Engineer: The target is a bacterial guanylate kinase: MPNNFIVITAPSGAGKSTLIEKLRKQDPALVFSVSYTTRAPRGREQHGREYFFISEQEFRKMISNNEFLEWAEVHGNLYGTSSAFINEQLSCGKTVLLDIDVQGSIILMDKGVKAVYIFISVPSIAELEKRLRRRATDAPEVIEKRLKNAEKEMAEMHRWQHVIINDNLERAFQNLKIIIYSM

The starting design is a 64-residue minibinder: QTEYERYRRAGYTDEERERYIAIQRRFLQRILERLRESPNRSPEIRRQLLEAIEEEFRYILALL

A model of the two together, with the target as the first chain:
Amino acid sequence: MPNNFIVITAPSGAGKSTLIEKLRKQDPALVFSVSYTTRAPRGREQHGREYFFISEQEFRKMISNNEFLEWAEVHGNLYGTSSAFINEQLSCGKTVLLDIDVQGSIILMDKGVKAVYIFISVPSIAELEKRLRRRATDAPEVIEKRLKNAEKEMAEMHRWQHVIINDNLERAFQNLKIIIYSM
Amino acid sequence: QTEYERYRRAGYTDEERERYIAIQRRFLQRILERLRESPNRSPEIRRQLLEAIEEEFRYILALL
Repeated sequence: MPNNFIVITAPSGAGKSTLIEKLRKQDPALVFSVSYTTRAPRGREQHGREYFFISEQEFRKMISNNEFLEWAEVHGNLYGTSSAFINEQLSCGKTVLLDIDVQGSIILMDKGVKAVYIFISVPSIAELEKRLRRRATDAPEVIEKRLKNAEKEMAEMHRWQHVIINDNLERAFQNLKIIIYSM
Repeated sequence: QTEYERYRRAGYTDEERERYIAIQRRFLQRILERLRESPNRSPEIRRQLLEAIEEEFRYILALL
């Protein structure tokens, strides 16, 4: 039934990747969907692990063949979720977790795709700014762009069935587990 | 408590505080609804849901 398809979304810097890593470690039975992207790998990312890194030509071919459940352009790169993988795993009774951006989640919602939709938020934009600047990984103009995008994304939060405010990592993780396993 | 102190030090606007409280109230309502819908829930799940209620209620009180 629909509660075994989990879609998690967050603005950048809200701590989604940390929460997902905690889930991976705690429950090896969870199946994580690996998305397709046209951006280049960053840092230690590897094809088939964080993403399937493909050319724009390959991506657009998959679009024309209706291979995506959802796809979107984000910051000049394409991202997409394979329909075949998701459907196969769900039909086998697996719990499938999909980690996508706000735009992708809204596309799924608008299509009527049944899933447990979870938005990971921060308590405030000011708190998000502190987190982004503390990391010192991005130039100031990139941080400003991410903050503007986060404001737009948080304005869509009312669409979500479940919202978690990540003001404390352990509490957010416990609430995430409540939503996934106990609701 | 340290978690309550972090909330107060973040300097929320009135709108941000009200949004946070509304989100937490909705989460609590969903937990309560789940408890009523599933009378045969395992004792462990029931305990986890009740603990979540207590924790989230403390956070709401800290923002009032």

How does it sit?

Analyst: Its second and third helices cover a largely hydrophobic patch that includes the target's I165, I178, I179 and M183. The binder's Y7 and Y20 hydrogen-bond to the target's D167, and the binder's E56 forms a salt bridge with the target's R171. Every structure and binding outcome here is computed, with nothing measured.

Engineer: What does the first trial, R34A+S38N, do to the binder?

Analyst: It is predicted to strengthen binding and becomes the working design. Alanine at 34, in helix 2, gives up arginine's hydrogen bond to the backbone of the target's M183 but still rests against that residue. Loop position 38 has no steady contact either way. The binder's R26 gains a hydrogen bond to the target's W160 backbone, which may contribute.

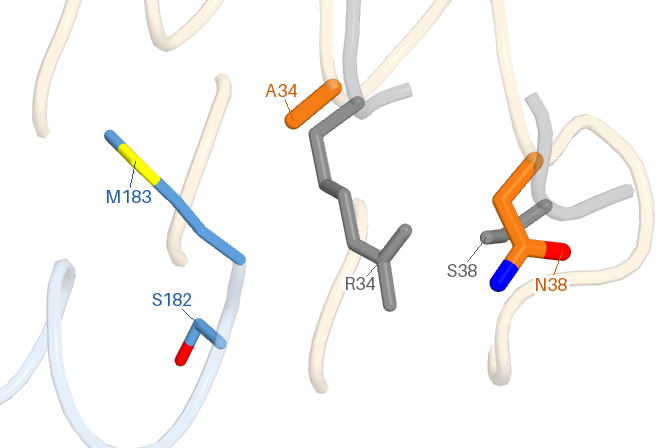
R34A+S38N near the target's S182 and M183, with old side chains gray, new ones orange and target residues blue. Each close-up shows one of several predicted models, with close polar atoms joined by dashes; the text counts only contacts that most of the models share.

Engineer: And Q24T+I53M on top of that?

Analyst: This pair is predicted to bind better, so both mutations carry forward. The shorter T24 in helix 2 grazes the target's I165 as well as R171, while position 53 in helix 3 makes no lasting contact before or after. The contacts don't explain the gain.

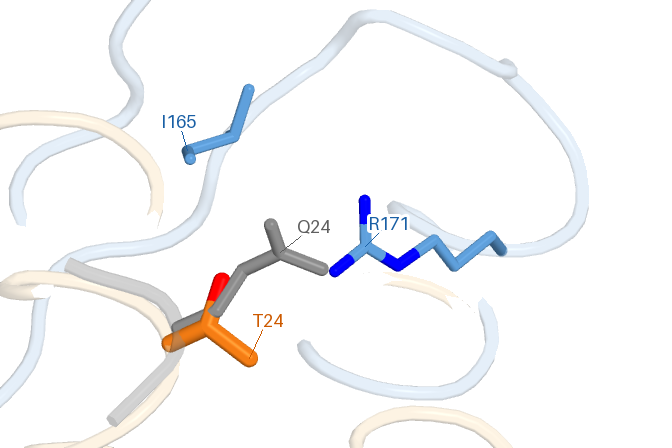
Q24T beside the target's I165 and R171.

Engineer: What about F27L+R30Y, in helix 2?

Analyst: Predicted binding is about the same, and the working design stays. The smaller L27 lets go of the target's I178 and M183, while Y30 lies against both and hydrogen-bonds to the I179 backbone. The tyrosine ring may simply replace the coverage that phenylalanine supplied.

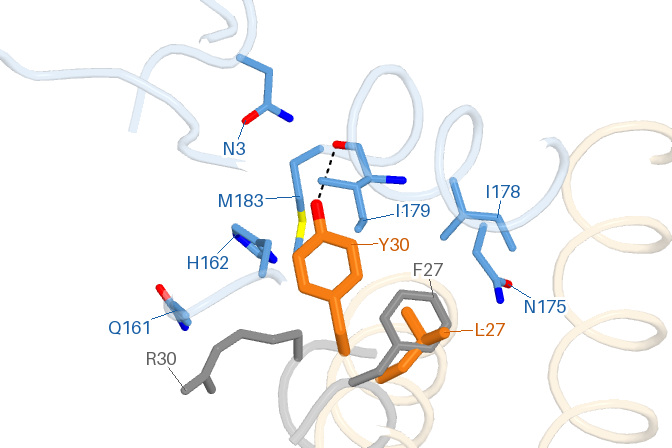
F27L+R30Y with the target's Q161, H162, N175, I178, I179 and M183.

Engineer: How does A10R+F27M+I31A+E55Q fare?

Analyst: It is predicted to strengthen binding and takes over as the working design. R10 in helix 1 forms a salt bridge with the target's D167, which alanine could not. M27 keeps the target's N175 and I179, A31 only brushes the surface, and Q55 has no steady partner. The binder shifts, bringing its Y12 against the target's E127 and D167, while its Y20 loses hydrogen bonds. The new charge pair is a plausible contributor, but no mutation is isolated.

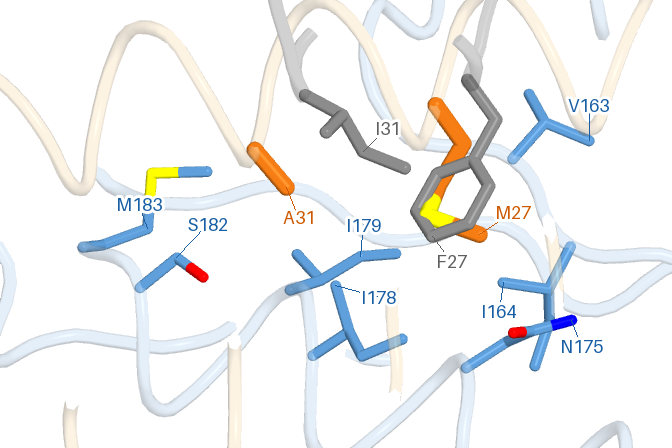
F27M+I31A near the target's N175, I178, I179, S182 and M183.

Engineer: What happens with I45L+E56N, in helix 3?

Analyst: Binding is predicted to weaken sharply, so neither is kept. L45 just reaches the target's Y181. N56 hydrogen-bonds to the target's R171 and N175, but the shorter, neutral amide cannot form glutamate's salt bridge. The binder also moves, and its Y12 leaves the target's E127 and D167.

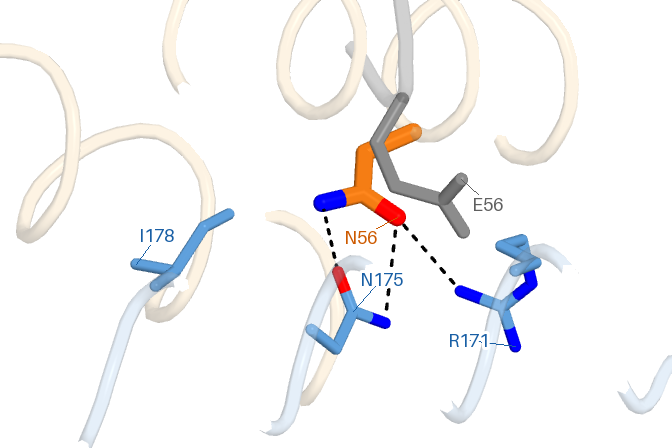
E56N with the target's R171, N175 and I178.

Engineer: And I45L+A52L?

Analyst: The prediction hardly changes, and the working design stands. L52 in helix 3 adds the target's Q174 to alanine's contact with I178, without apparent benefit. Since L45 is tolerated here, E56N looks the likelier cause of the previous drop.

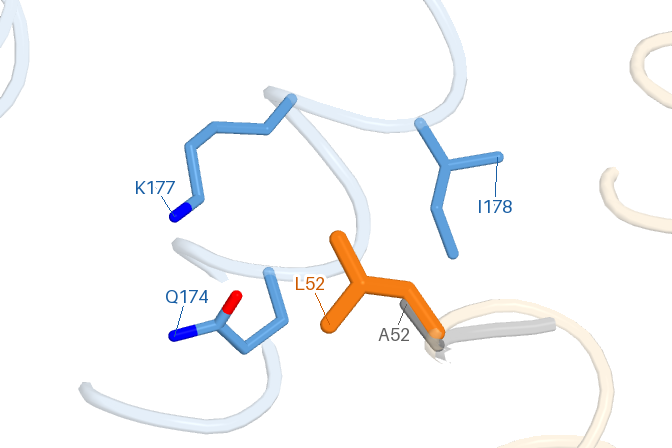
A52L beside the target's Q174, K177 and I178.

Engineer: What does A52L+E56N give?

Analyst: It is predicted to bind worse and is set aside. L52 spreads over the target's Q174, K177 and I178, and N56 hydrogen-bonds to Q174 and N175. The salt bridge to R171 is gone again, suggesting that extra packing and neutral hydrogen bonds don't replace it.

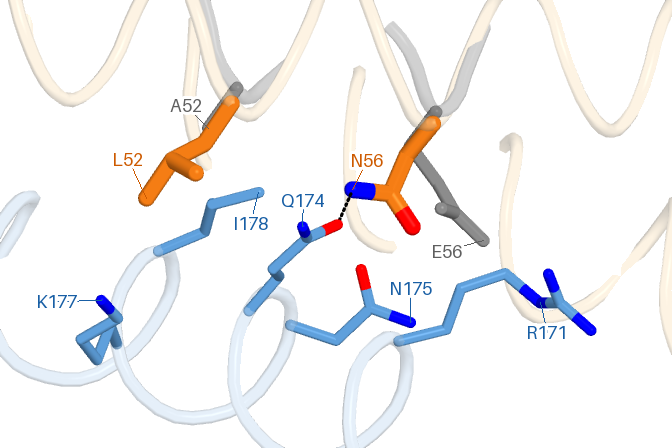
A52L+E56N with the target's R171, Q174, N175, K177 and I178.

Engineer: How about E18R+F57R?

Analyst: Predicted binding is essentially unchanged, so the working design remains. Position 18 in helix 2 and position 57 in helix 3 have no regular target contact before or after, which probably explains why such different chemistry passes unnoticed.

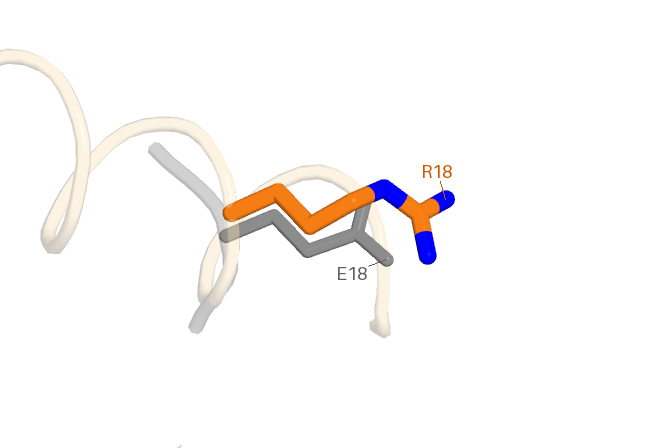
E18R, with no target residue close enough to be drawn.

Engineer: And E33A+E56N?

Analyst: This variant is predicted to bind far worse and is dropped. Position 33 in helix 2 stays off the interface. N56 again trades the salt bridge with the target's R171 for hydrogen bonding alone, and as the binder shifts, its R10 loses the bridge to the target's D167 too. The repeated losses with N56 suggest that the negative charge matters.

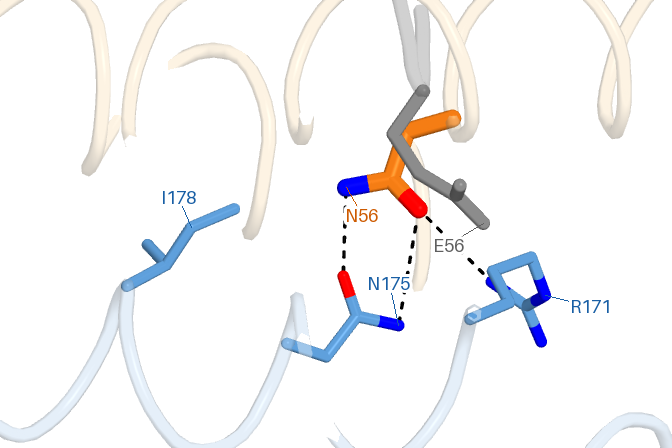
E56N near the target's R171, N175 and I178.

Engineer: What comes of T24Y+L35T, in helix 2?

Analyst: A large loss of binding is predicted, so the working design holds. Y24 presses against the target's I165, where threonine only skimmed N175, and T35 loosens leucine's contact with the target's S182. The binder's R19 loses hydrogen bonds to the target's S121 and V122. The bulky ring may disturb the fit, though the lost leucine could matter as much.

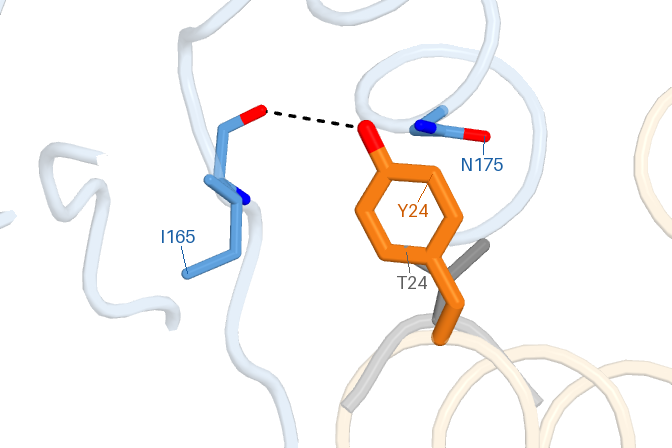
T24Y beside the target's I165 and N175.

Engineer: What about Y12H+R19I+M27F+R30N?

Analyst: The set is predicted to weaken binding and isn't kept. In the binder's first loop, H12 loses tyrosine's hold on the target's P123, E127 and D167. I19 cannot make arginine's hydrogen bonds to the target's S121, V122 and P123, and the binder shifts, breaking its R10 salt bridge. F27 reaches the target's I178 and M183, and N30 hydrogen-bonds to Q161 and H162, but these gains apparently don't compensate.

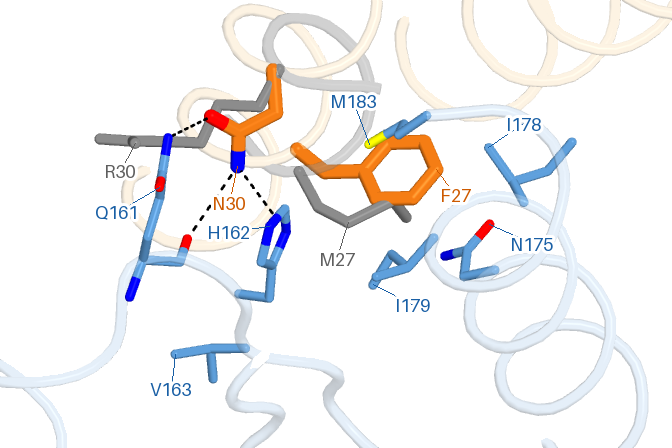
M27F+R30N with the target's Q161, H162, N175, I178, I179 and M183.

Engineer: And T24M+E56Y?

Analyst: Predicted binding is much weaker, and the pair is discarded. No reliable bound arrangement emerges, so the new contacts are unknown. Tyrosine removes the charge that paired with the target's R171, and both mutations add bulk near the target's N175. Either change could be responsible.

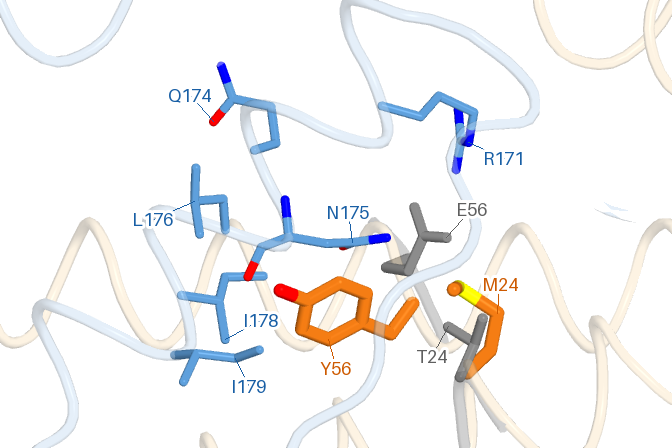
T24M+E56Y overlaid on the working design's pose, near the target's R171, Q174, N175 and I178.

Engineer: How does A31S+M53I do?

Analyst: It is predicted to bind about as well, leaving the working design in place. S31 remains a small residue at the edge of the target's I178 and S182, and I53 meets I178 as methionine now does. The binder's E56 loses its hydrogen bond to the target's N175 but keeps its salt bridge, hinting that the charge pair matters more.

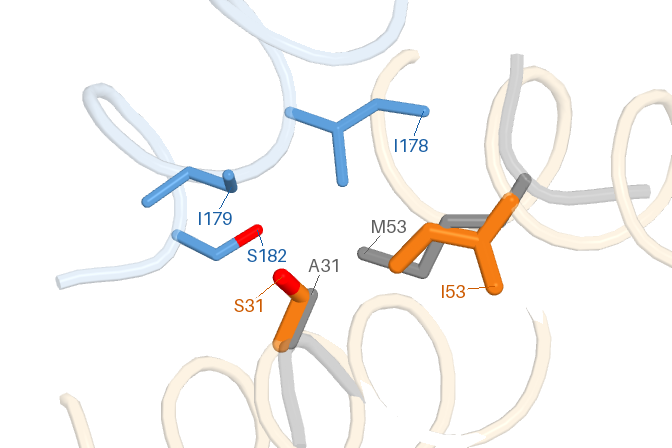
A31S+M53I beside the target's I178, I179 and S182.

Engineer: What does R19V+L28M+A31R+E56Q do?

Analyst: It is predicted to weaken binding greatly and is not adopted. The complex is too uncertain to read. V19 cannot supply arginine's hydrogen bonds, and Q56 has glutamate's length without its charge. Positions 28 and 31 previously brushed the target's I178, where a long, charged R31 may fit poorly. The blame can't be divided.

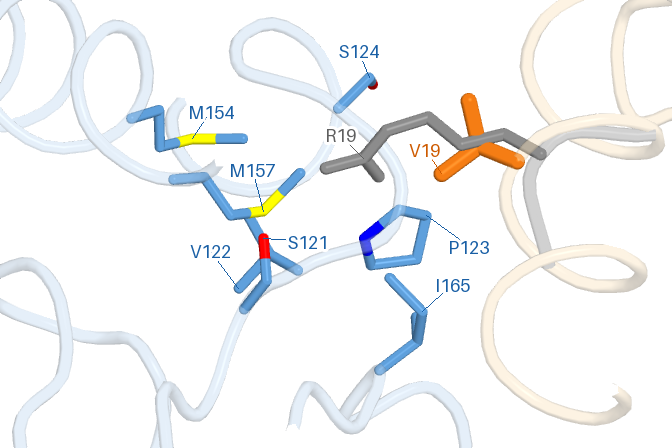
R19V superimposed on the working design's pose, with the target's S121, V122, P123 and S124.

Engineer: And R10K+E16A+Y20W+A34V?

Analyst: Far worse binding is predicted, so the working design is retained. The variant finds no dependable placement. K10 keeps the positive charge, but A16 gives up glutamate's hydrogen bond to the target's S124. W20 and V34 enlarge side chains that rested against the target's I165 and M183, respectively, so crowding is possible.

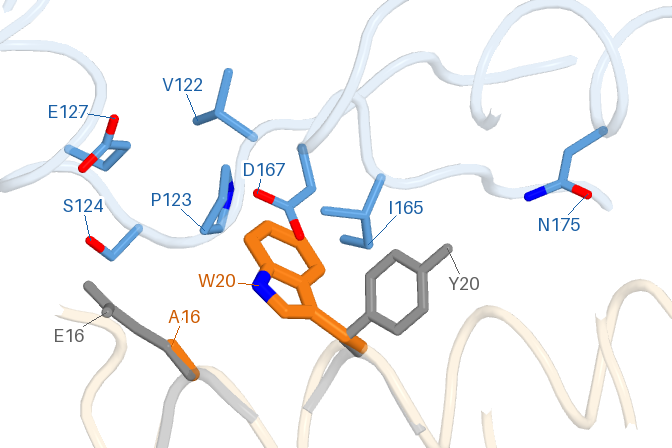
E16A+Y20W laid over the working design's pose, near the target's P123, S124, I165 and D167.

Engineer: What about R30A+Y59F?

Analyst: The pair is predicted to bind worse and is left out. A30 loses arginine's contact with the target's Q161, while F59 in helix 3 still leans on the target's R171. Farther away, the binder's Y12 loses contact with the target's E127, and its E16 no longer hydrogen-bonds to the target's S124. Trimming position 30 may loosen the fit, though the missing hydroxyl at 59 can't be excluded.

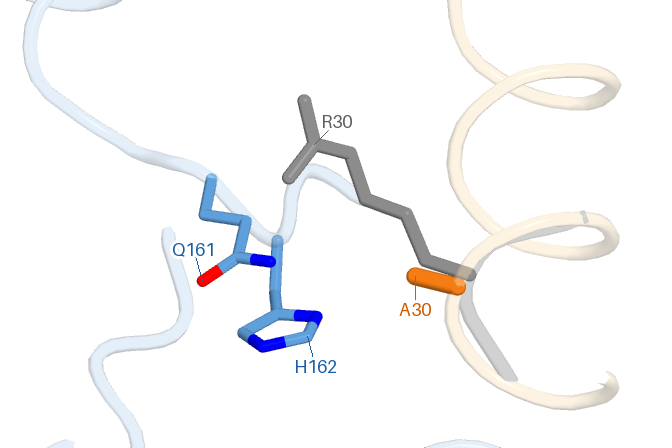
R30A beside the target's Q161 and H162.

Engineer: And Y12E+I23M+L49F+M53R?

Analyst: Binding is predicted to weaken severely, and none of these carries forward. With no trustworthy pose, the reasons are guesses. E12 puts a negative charge where tyrosine met the target's acidic E127 and D167, and R53 puts a positive one where methionine met the hydrophobic I178. M23 and F49 reshape side chains that fitted against the target's V163 and I165, and Y181, respectively.

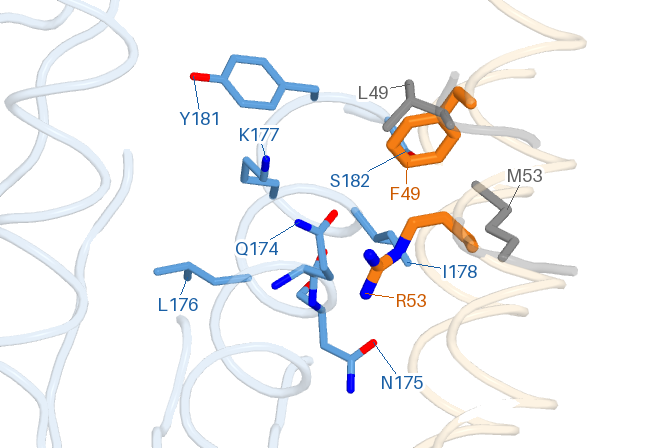
L49F+M53R placed on the working design's pose, with the target's K177, I178, Y181 and S182.

Engineer: Which design comes out best overall?

Analyst: The working design from trial 4, carrying A10R+Q24T+F27M+I31A+R34A+S38N+I53M+E55Q. It is predicted to bind far better than the start, with a confidently modelled interface. Its sequence is: QTEYERYRRRGYTDEERERYIAITRRMLQRALEALRENPNRSPEIRRQLLEAMEQEFRYILALL

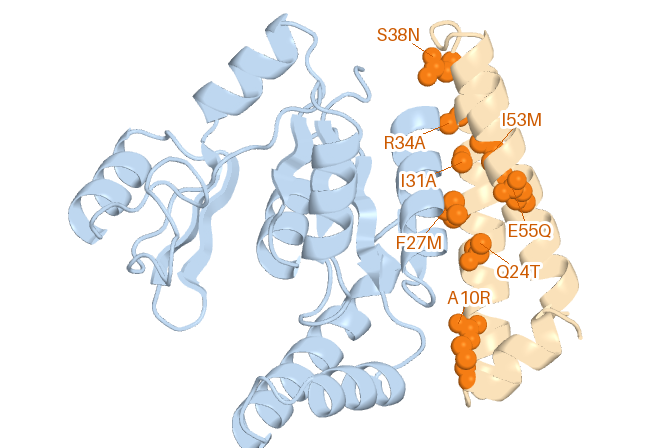
The final complex, with the target pale blue, the binder pale orange and side chains that differ from the start as orange spheres.

Engineer: So what does this target want from a binder?

Analyst: The predictions favor a hydrophobic middle flanked by matched charges, though no mutation is tested alone. The best-supported feature is glutamate at binder position 56, opposite the target's R171, since every variant replacing it is predicted to bind worse. They also favor arginine at 10 facing the target's D167, and Y12, E16 and R19 offering hydrogen bonds along the target's S121 to E127.

In the middle, the binder's Y20, I23, M27, L49 and M53 cover the target's V163, I165, I178, I179 and Y181, with isoleucine also tolerated at 53. Small residues suit binder positions 24 and 31, while 18 and 57 appear permissive. The predictions argue against neutralizing 56, stripping the polar groups from 12, 16 or 19, adding bulk at 24, or putting charge against the target's I178.